# A nanobody against a Conexibacter anti-sigma factor antagonist

The target was an anti-sigma factor antagonist from Conexibacter, possibly a single domain of it, and the binder was a 124-residue nanobody.

Target sequence: MTIEHDIGNAHDGPFGLHAAKLGGTYRMRLRGEFDLAAVETVEDALARAFDGDTQLLEIDLGQLTFLDSSGLRTILEARDRAASSGVRLRLVRGIEPVQRVFAITGLEASLPFADEPCG

Starting nanobody: QVQLQQSGGGLVQAGGSLRLSCAASGRTSGIFYMGWFRQAPGKEREFVGGIDNTDSLITYADSVRGRFTISRDDAKATVYLQMNSLKPEDTAVYYCATLINPSPRNPKGMEIIWGQGTQVTVSS

The predicted pose of the binder on its target:
Amino acid sequence: MTIEHDIGNAHDGPFGLHAAKLGGTYRMRLRGEFDLAAVETVEDALARAFDGDTQLLEIDLGQLTFLDSSGLRTILEARDRAASSGVRLRLVRGIEPVQRVFAITGLEASLPFADEPCG
Amino acid sequence: QVQLQQSGGGLVQAGGSLRLSCAASGRTSGIFYMGWFRQAPGKEREFVGGIDNTDSLITYADSVRGRFTISRDDAKATVYLQMNSLKPEDTAVYYCATLINPSPRNPKGMEIIWGQGTQVTVSS
């Protein structure tokens, strides 16, 4: 039996992040507005995910209300880092305005989106 | 406001080339991505390729990779789609689209603005 280990919360104005580790899975739940102001907070959490023994990185976009180019680039860098580090990436879908960013860039089909968190 | 004006297109024989242009006007400072889509009769609109405002993210659909090239002119807020080695299955109405950051007065998140569409017909 693996117990989820809460890694912490981070807030940056109207942005929040909760990270937790369960076995080999590192989960990041993002909420609010993912723009330039939130990038450092997300990058710090990602660094911890890649600095450990993570096998699966899950980024949950379900509680985001806004995503711009800064947020998008941060997610793509996470994908590239996961690939080079041998870490699997999974994204939990966001609301329609957030998914619209991925749709217009042609990335929705090529990014590892799932409908629910990995169990 | 942002408006997109498309130009180029037309009829070309298979193996030929065309260049499409998409010029943005108005309040273009919020544009961070410009993309190309196409729609053949009776089919859903599909992604062709796109480019961000720093040239660090350029994406292509698998069906056009190696044949189509996207470039942009920052000074004119214009994106180009160079289409080489055209095939009859490339026949479609081509649309450019951009994704706009909301203004301070529009809190609804990212908005997609579409161009008017340009017919490309590739005959064999």

Residues are numbered sequentially along each chain, not by an antibody scheme. All structures and binding changes here were computed, not measured.

The starting design sat across two target helices. On one, the target's Arg100, Val101, Ile104 and Thr105 were covered by the nanobody's Tyr33 from CDR1, Phe37 and Phe47 from the framework, and Ala97, Leu99, Met110 and Ile112 from CDR3. On the other, the nanobody's Phe32 met Ser69, its Leu57 met Leu72 and Leu76, and its Asp52 formed a salt bridge with Arg73.

## The CDR loops over the two helices

The first mutant combined F32T, Y33A and G109V. In CDR1, Phe32 had rested on the target's Ser69, and Tyr33 on Ile104 and Thr105; Gly109 in CDR3 had no stable partner. It was predicted to bind far worse, and no reliable pose emerged. Removing neighbouring aromatic rings may have stripped away too much surface, though the edits cannot be judged separately.

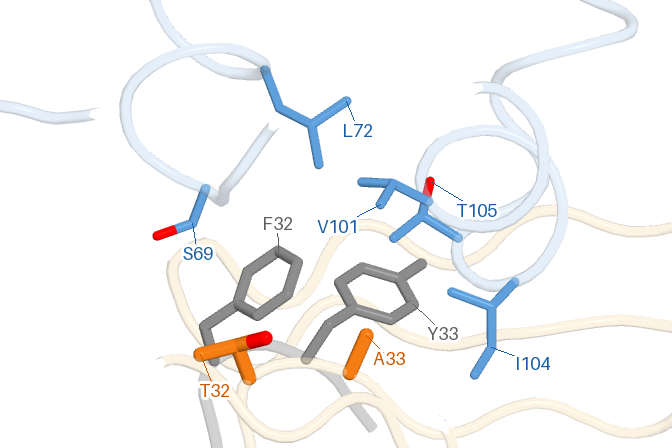
Y33A and F32T near the target's Ser69, Leu72, Val101, Ile104 and Thr105, with old side chains gray, new ones orange and target residues blue. The close-ups each come from a single predicted structure, whose polar contacts are dashed; the text follows the consensus of the predictions, so the two can differ.

Next came D52N, N53W and L99V. Asp52 had paired with the target's Arg73, Asn53 had no regular contact, and Leu99 had leaned on Val101 and Ile104. Predicted binding was much worse, again without a trustworthy pose. The lost charge, the bulky tryptophan or the shorter hydrophobic side chain could each have contributed.

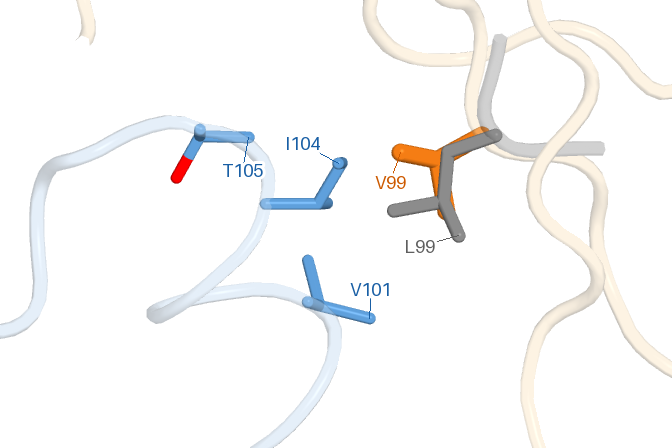
L99V beside the target's Val101, Ile104 and Thr105.

Y33T, N53Q and K108Y changed one residue in each CDR. Only Tyr33, lying on the target's Ile104 and Thr105, had held steady contacts. This mutant was also predicted to bind far worse and could not be placed with confidence. Shrinking Tyr33, as in the first mutant, was a plausible but unproven cause.

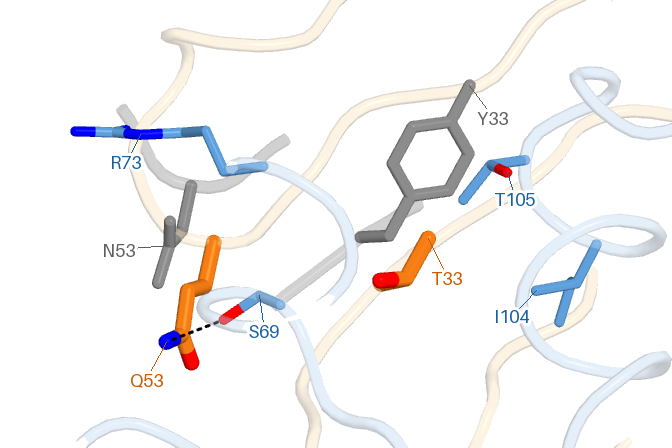
Y33T and N53Q with the target's Ser69, Arg73, Ile104 and Thr105.

D55L in CDR2 came with N106G and G109V in CDR3. None of the old residues had touched the target consistently. The mutant was predicted to bind better and became the best design so far, carrying all three edits forward. Leu55 settled against the target's Leu72 and Arg73, Val109 grazed Phe66 and Arg100, and Gly106 made no lasting contact. The nanobody's Lys108 now formed salt bridges with the target's Glu33 and Asp35, while Leu57 eased off Leu76. Both the new hydrophobic contact and the new charge pairing may have helped, but no single edit could take the credit.

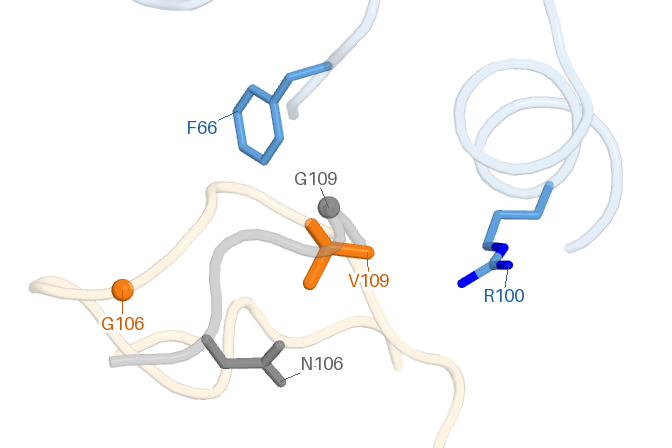
G109V and N106G, shown with the target's Phe66 and Arg100.

T54V swapped a hydroxyl for a methyl group in CDR2, where Thr54 had only brushed the target's Arg73. The prediction was for worse binding. Val54 lay against Ser69 and Arg73, and the nanobody's Leu55 reached Leu76, so the added contacts did not explain the result. A polar group may be better suited to this spot.

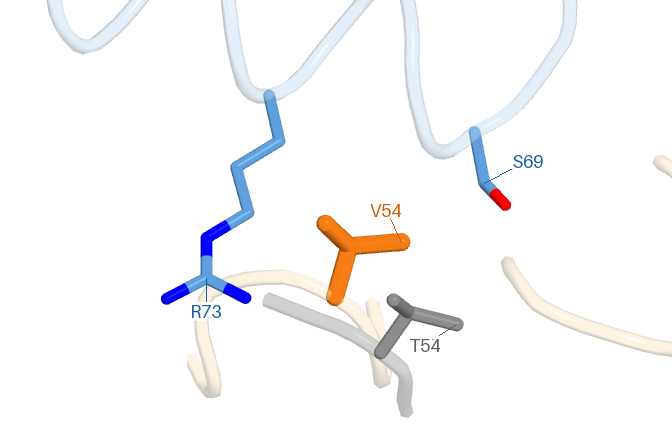
T54V next to the target's Ser69 and Arg73.

Y33L replaced a tyrosine that had covered the target's Ile104 and Thr105 and hydrogen-bonded to the Thr105 backbone. Predicted binding was about the same, and the edit was not kept. Leu33 held only Ile104, and the nanobody's Lys108 lost its bridge to Glu33, but Asp52 gained a hydrogen bond to the target's Ser69. In this background, a sizeable hydrophobic side chain apparently sufficed.

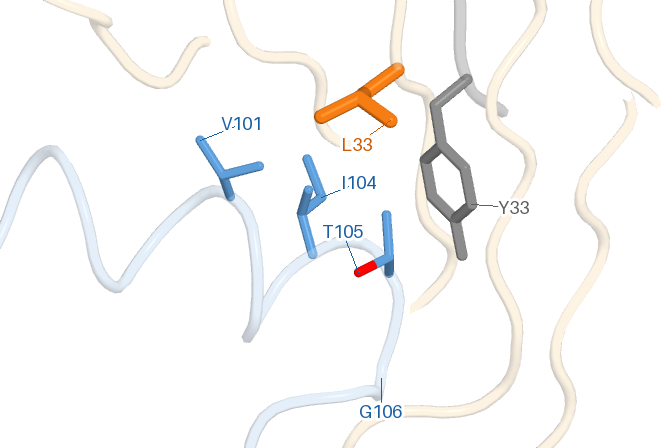
Y33L with the target's Val101, Ile104, Thr105 and Gly106.

## The Phe66 loop, the acidic loop and the Leu72 patch

F32S, L57F and K108S were tried together. Phe32 had sat on the target's Ser69, Leu57 had skimmed Leu76, and Lys108 had lain along Glu33 and Phe66, pairing with Glu33 and Asp35. The mutant was predicted to bind much worse. Phe57 gained a firmer hold on Leu76, but both serines made only glancing contacts. Losing the positive charge beside the acidic loop was a likely contributor.

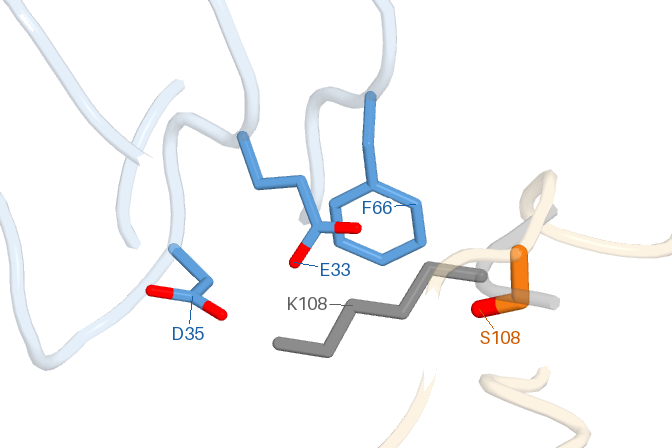
K108S facing the target's Glu33, Asp35 and Phe66.

L55T altered the CDR2 leucine that rested on the target's Leu72 and Arg73. Far worse binding was predicted. Thr55 scarcely reached Arg73 and left Leu72 altogether, and the nanobody's Trp114 lost contact with Ile104. The position seemed to need a nonpolar side chain long enough to span Leu72 and the aliphatic stem of Arg73.

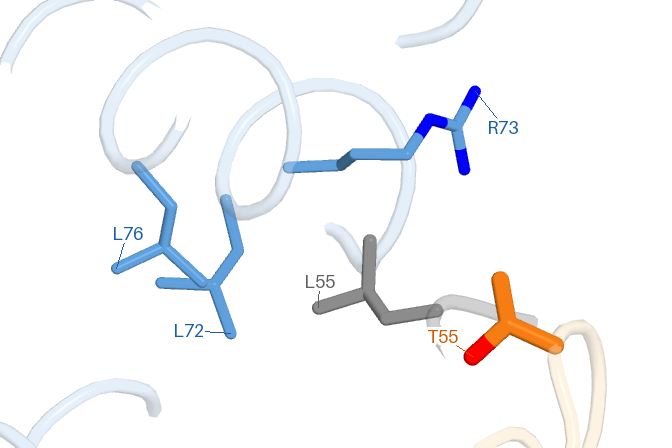
L55T beside the target's Leu72, Arg73 and Leu76.

M110Y changed the CDR3 methionine that lay on the target's Phe66 and Val101, with a backbone hydrogen bond to Arg100. This mutant was predicted to bind far better and became the best design so far. Tyr110 kept those contacts and added Asp68. The nanobody's Tyr33 also gained Val101 and hydrogen bonds to the side chain and backbone of Ser69, although Phe32 left Ser69, Ala97 left Ile104 and Lys108 lost its bridge to Glu33. The broad, rigid ring probably filled the space between loop and helix better than methionine had.

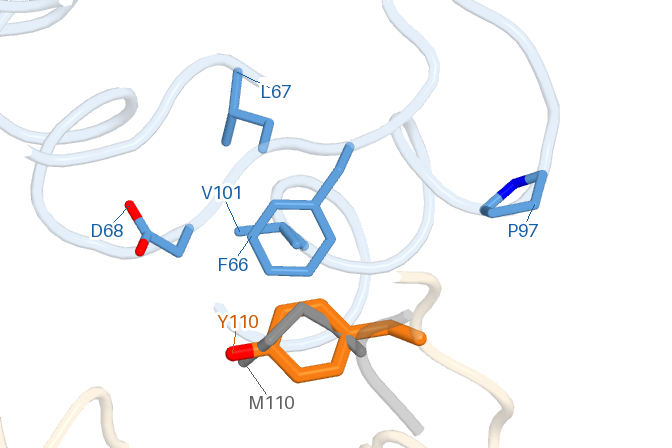
M110Y among the target's Phe66, Leu67, Asp68, Pro97 and Val101.

T54V, L99F and Y110D were then combined. Thr54 had touched the target's Ser69, Leu99 had covered Arg100, Val101 and Ile104, and Tyr110 had contacted Phe66, Asp68, Val101 and Arg100. The model predicted much worse binding and found no dependable pose. Aspartate would put a negative charge in a largely hydrophobic site beside Asp68, though either companion edit could also have done harm.

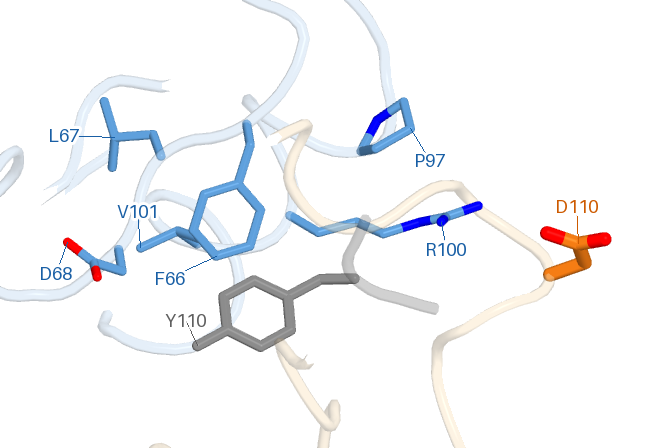
Y110D, laid onto the earlier design's pose, with the target's Phe66, Asp68, Arg100 and Val101.

## Around Ser69, Val101 and Ile104

T54V was tried alone in the Tyr110 background, where Thr54 rested on the target's Ser69. It was predicted to bind far worse. Val54 kept that contact and made a backbone hydrogen bond to Arg73, but the nanobody's Tyr33 lost Val101 and its hydrogen bonds to Ser69. Since valine had now fared worse in both backgrounds, the threonine hydroxyl probably mattered, perhaps by shaping CDR2.

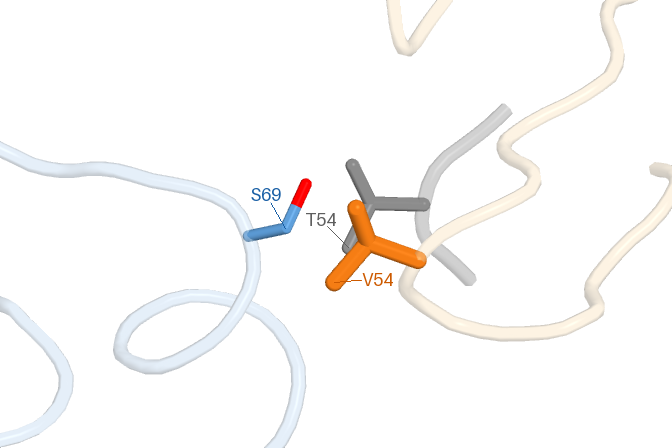
T54V against the target's Ser69.

Another mutant carried L57Y, Y110F and I112P. Leu57 and Ile112 had lightly touched the target's Leu107 and Arg100, respectively, while Tyr110 sat among Phe66, Asp68 and Val101. Predicted binding was much worse. Phe110 kept the tyrosine's contacts, Tyr57 reached Leu76 and hydrogen-bonded to Asp80, and Pro112 met Ile104. However, the pose shifted, and the nanobody's Tyr33 lost Ser69 and Val101. That shift may have outweighed the gains, so the mutant said little about the Tyr110 hydroxyl itself.

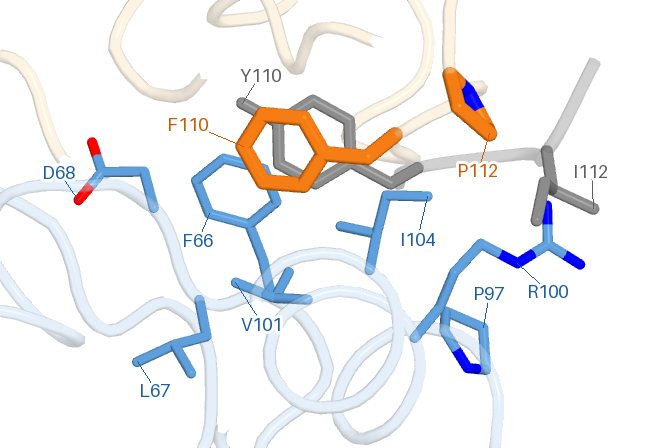
Y110F and I112P with the target's Phe66, Asp68, Arg100, Val101 and Ile104.

Y33F, G50E and L99A all involved residues near the target's Ile104. Tyr33 had covered it along with Val101 and Thr105 while bonding to Ser69, Gly50 had grazed it, and Leu99 had spanned it, Arg100 and Val101. The mutant was predicted to bind far worse, with no convincing pose. It removed a hydroxyl, trimmed a hydrophobic contact and put a charge beside a nonpolar surface, any of which might have been costly.

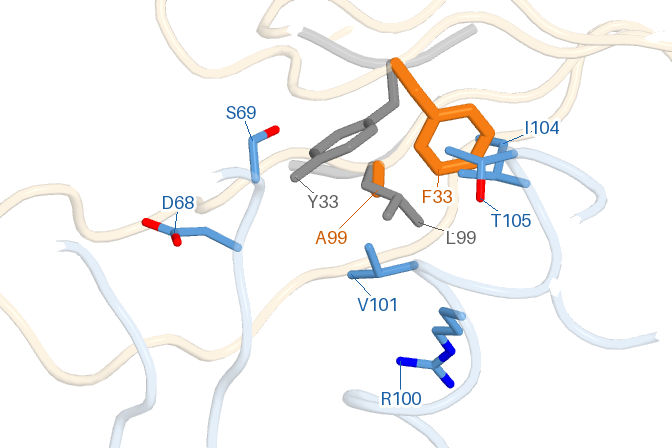
Y33F and L99A, laid onto the earlier design's pose, near the target's Ser69, Arg100, Val101, Ile104 and Thr105.

In G35L, L57M and K108R, the first two edits replaced residues in slight contact with the target's Ile104 and Leu107, respectively. Lys108 had lain on Glu33 and Phe66, with a backbone hydrogen bond to Glu33 and a salt bridge to Asp35. Much worse binding was predicted. Leu35 met Ile104 and Thr105, Met57 reached Leu72, Arg73 and Leu76, and Arg108 paired with both acids. Yet the pose moved, and the nanobody's Tyr33 again lost Ser69 and Val101. Bulk in place of Gly35 may have pushed the nanobody off its seat.

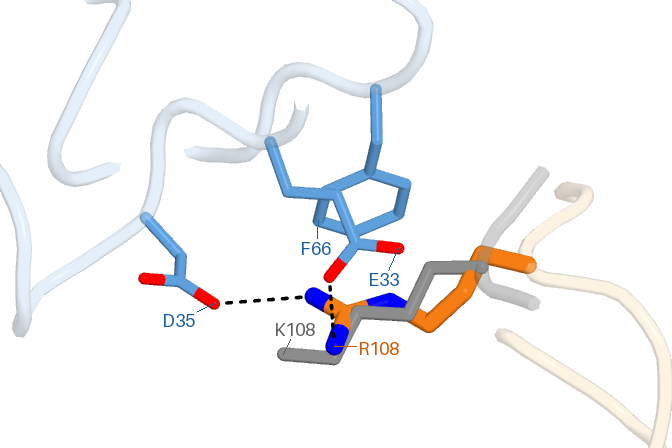
K108R with the target's Glu33, Asp35 and Phe66.

M34T changed a CDR1 residue that had made only marginal contact with the target's Ile104. It was predicted to bind far worse. Thr34 had no steady partner, and the neighbouring Tyr33 lost its hold on the target's Ser69 and Val101. This methionine usually points into the nanobody core, so it may have supported Tyr33 from behind.

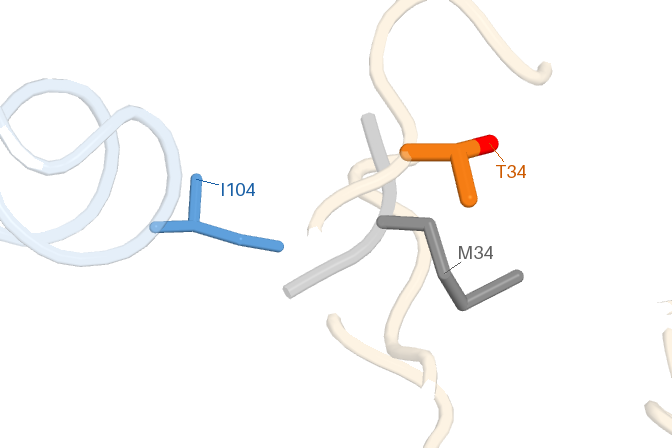
M34T near the target's Ile104.

## CDR3 and the edges of the site

K108M removed the charge from the lysine that lay along the target's Glu33 and Phe66 and paired with Asp35. The prediction was for much worse binding, and no reliable pose was found. Methionine is similar in length but cannot form a salt bridge, which suggested that the charge mattered. The arginine mutant had kept the charge, but its other edits clouded that comparison.

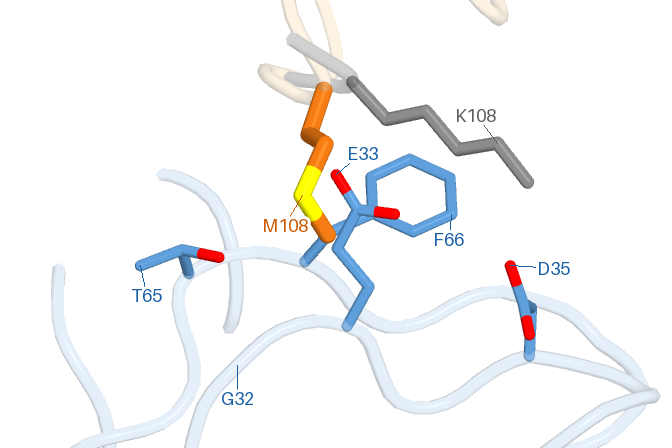
K108M, laid onto the earlier design's pose, with the target's Glu33, Asp35, Thr65 and Phe66.

N101R put a positive charge at a CDR3 position with no consistent target contact. Predicted binding was essentially unchanged, and the edit was not retained. Arg101 found no partner either, although the nanobody's Lys108 regained its bridge to Glu33. The side chain probably lay too far from the target to matter.

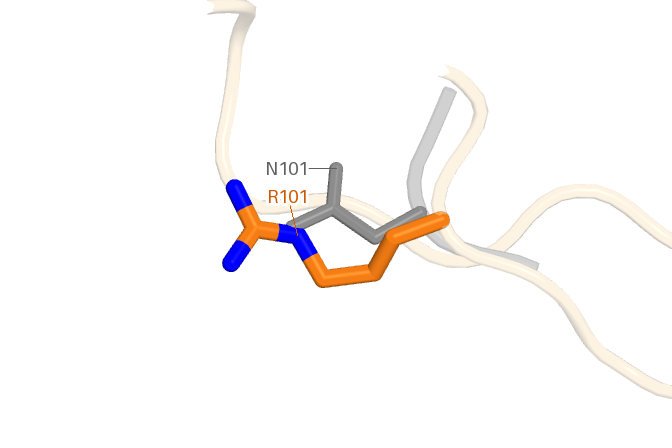
N101R, with no target residue close enough to be drawn.

T59S removed a methyl group from the CDR2 threonine that hydrogen-bonded to the backbone of the target's Thr105. The mutant was predicted to bind about as well, and the threonine stayed. Ser59 made the same bond, suggesting that the methyl group contributed little.

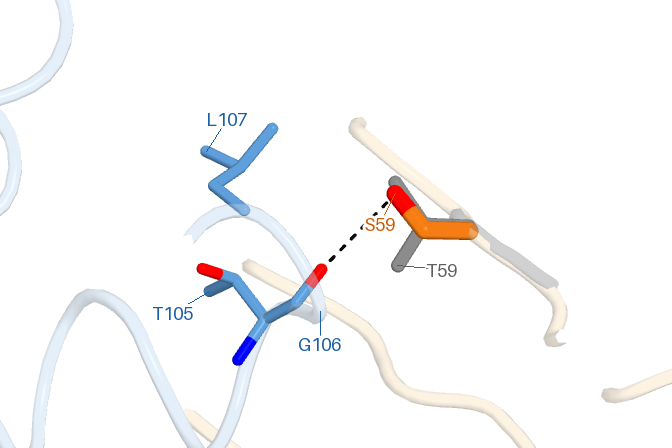
T59S beside the target's Thr105, Gly106 and Leu107.

## What this target wants

The best design overall carried D55L, N106G, G109V and M110Y. It was predicted to bind far better than the start, with a confidently modelled interface.

Final nanobody: QVQLQQSGGGLVQAGGSLRLSCAASGRTSGIFYMGWFRQAPGKEREFVGGIDNTLSLITYADSVRGRFTISRDDAKATVYLQMNSLKPEDTAVYYCATLINPSPRGPKVYEIIWGQGTQVTVSS

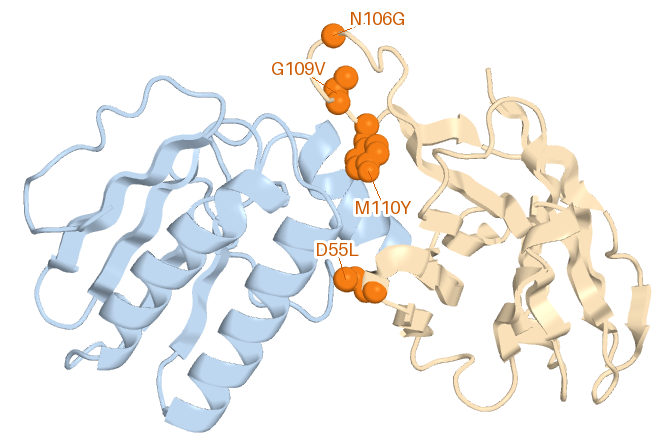
The whole final complex, with the target pale blue, the binder pale orange and side chains that differ from the start as orange spheres.

The predictions favored hydrophobic cover over the target's Val101, Ile104 and Thr105, supplied by the nanobody's Tyr33, Phe37, Phe47 and Leu99. They favored tyrosine at nanobody position 110 against Phe66, Asp68 and Val101, leucine at 55 against Leu72 and Arg73, and lysine at 108 facing Glu33 and Asp35. A small hydroxyl residue at 59 served the target's Thr105 backbone. With Tyr110 present, Tyr33 also hydrogen-bonded to the target's Ser69, and every mutant seen to lose those bonds was predicted to bind far worse.

The predictions argued against shortening Leu55, neutralizing Lys108, and replacing Thr54 with valine or Met34 with threonine. Small residues at 33, acids at 50 or 110 and bulk at 35 also looked unfavorable, though these were tested only alongside other edits. Extra contacts around the target's Leu76 did not rescue mutants whose pose had shifted.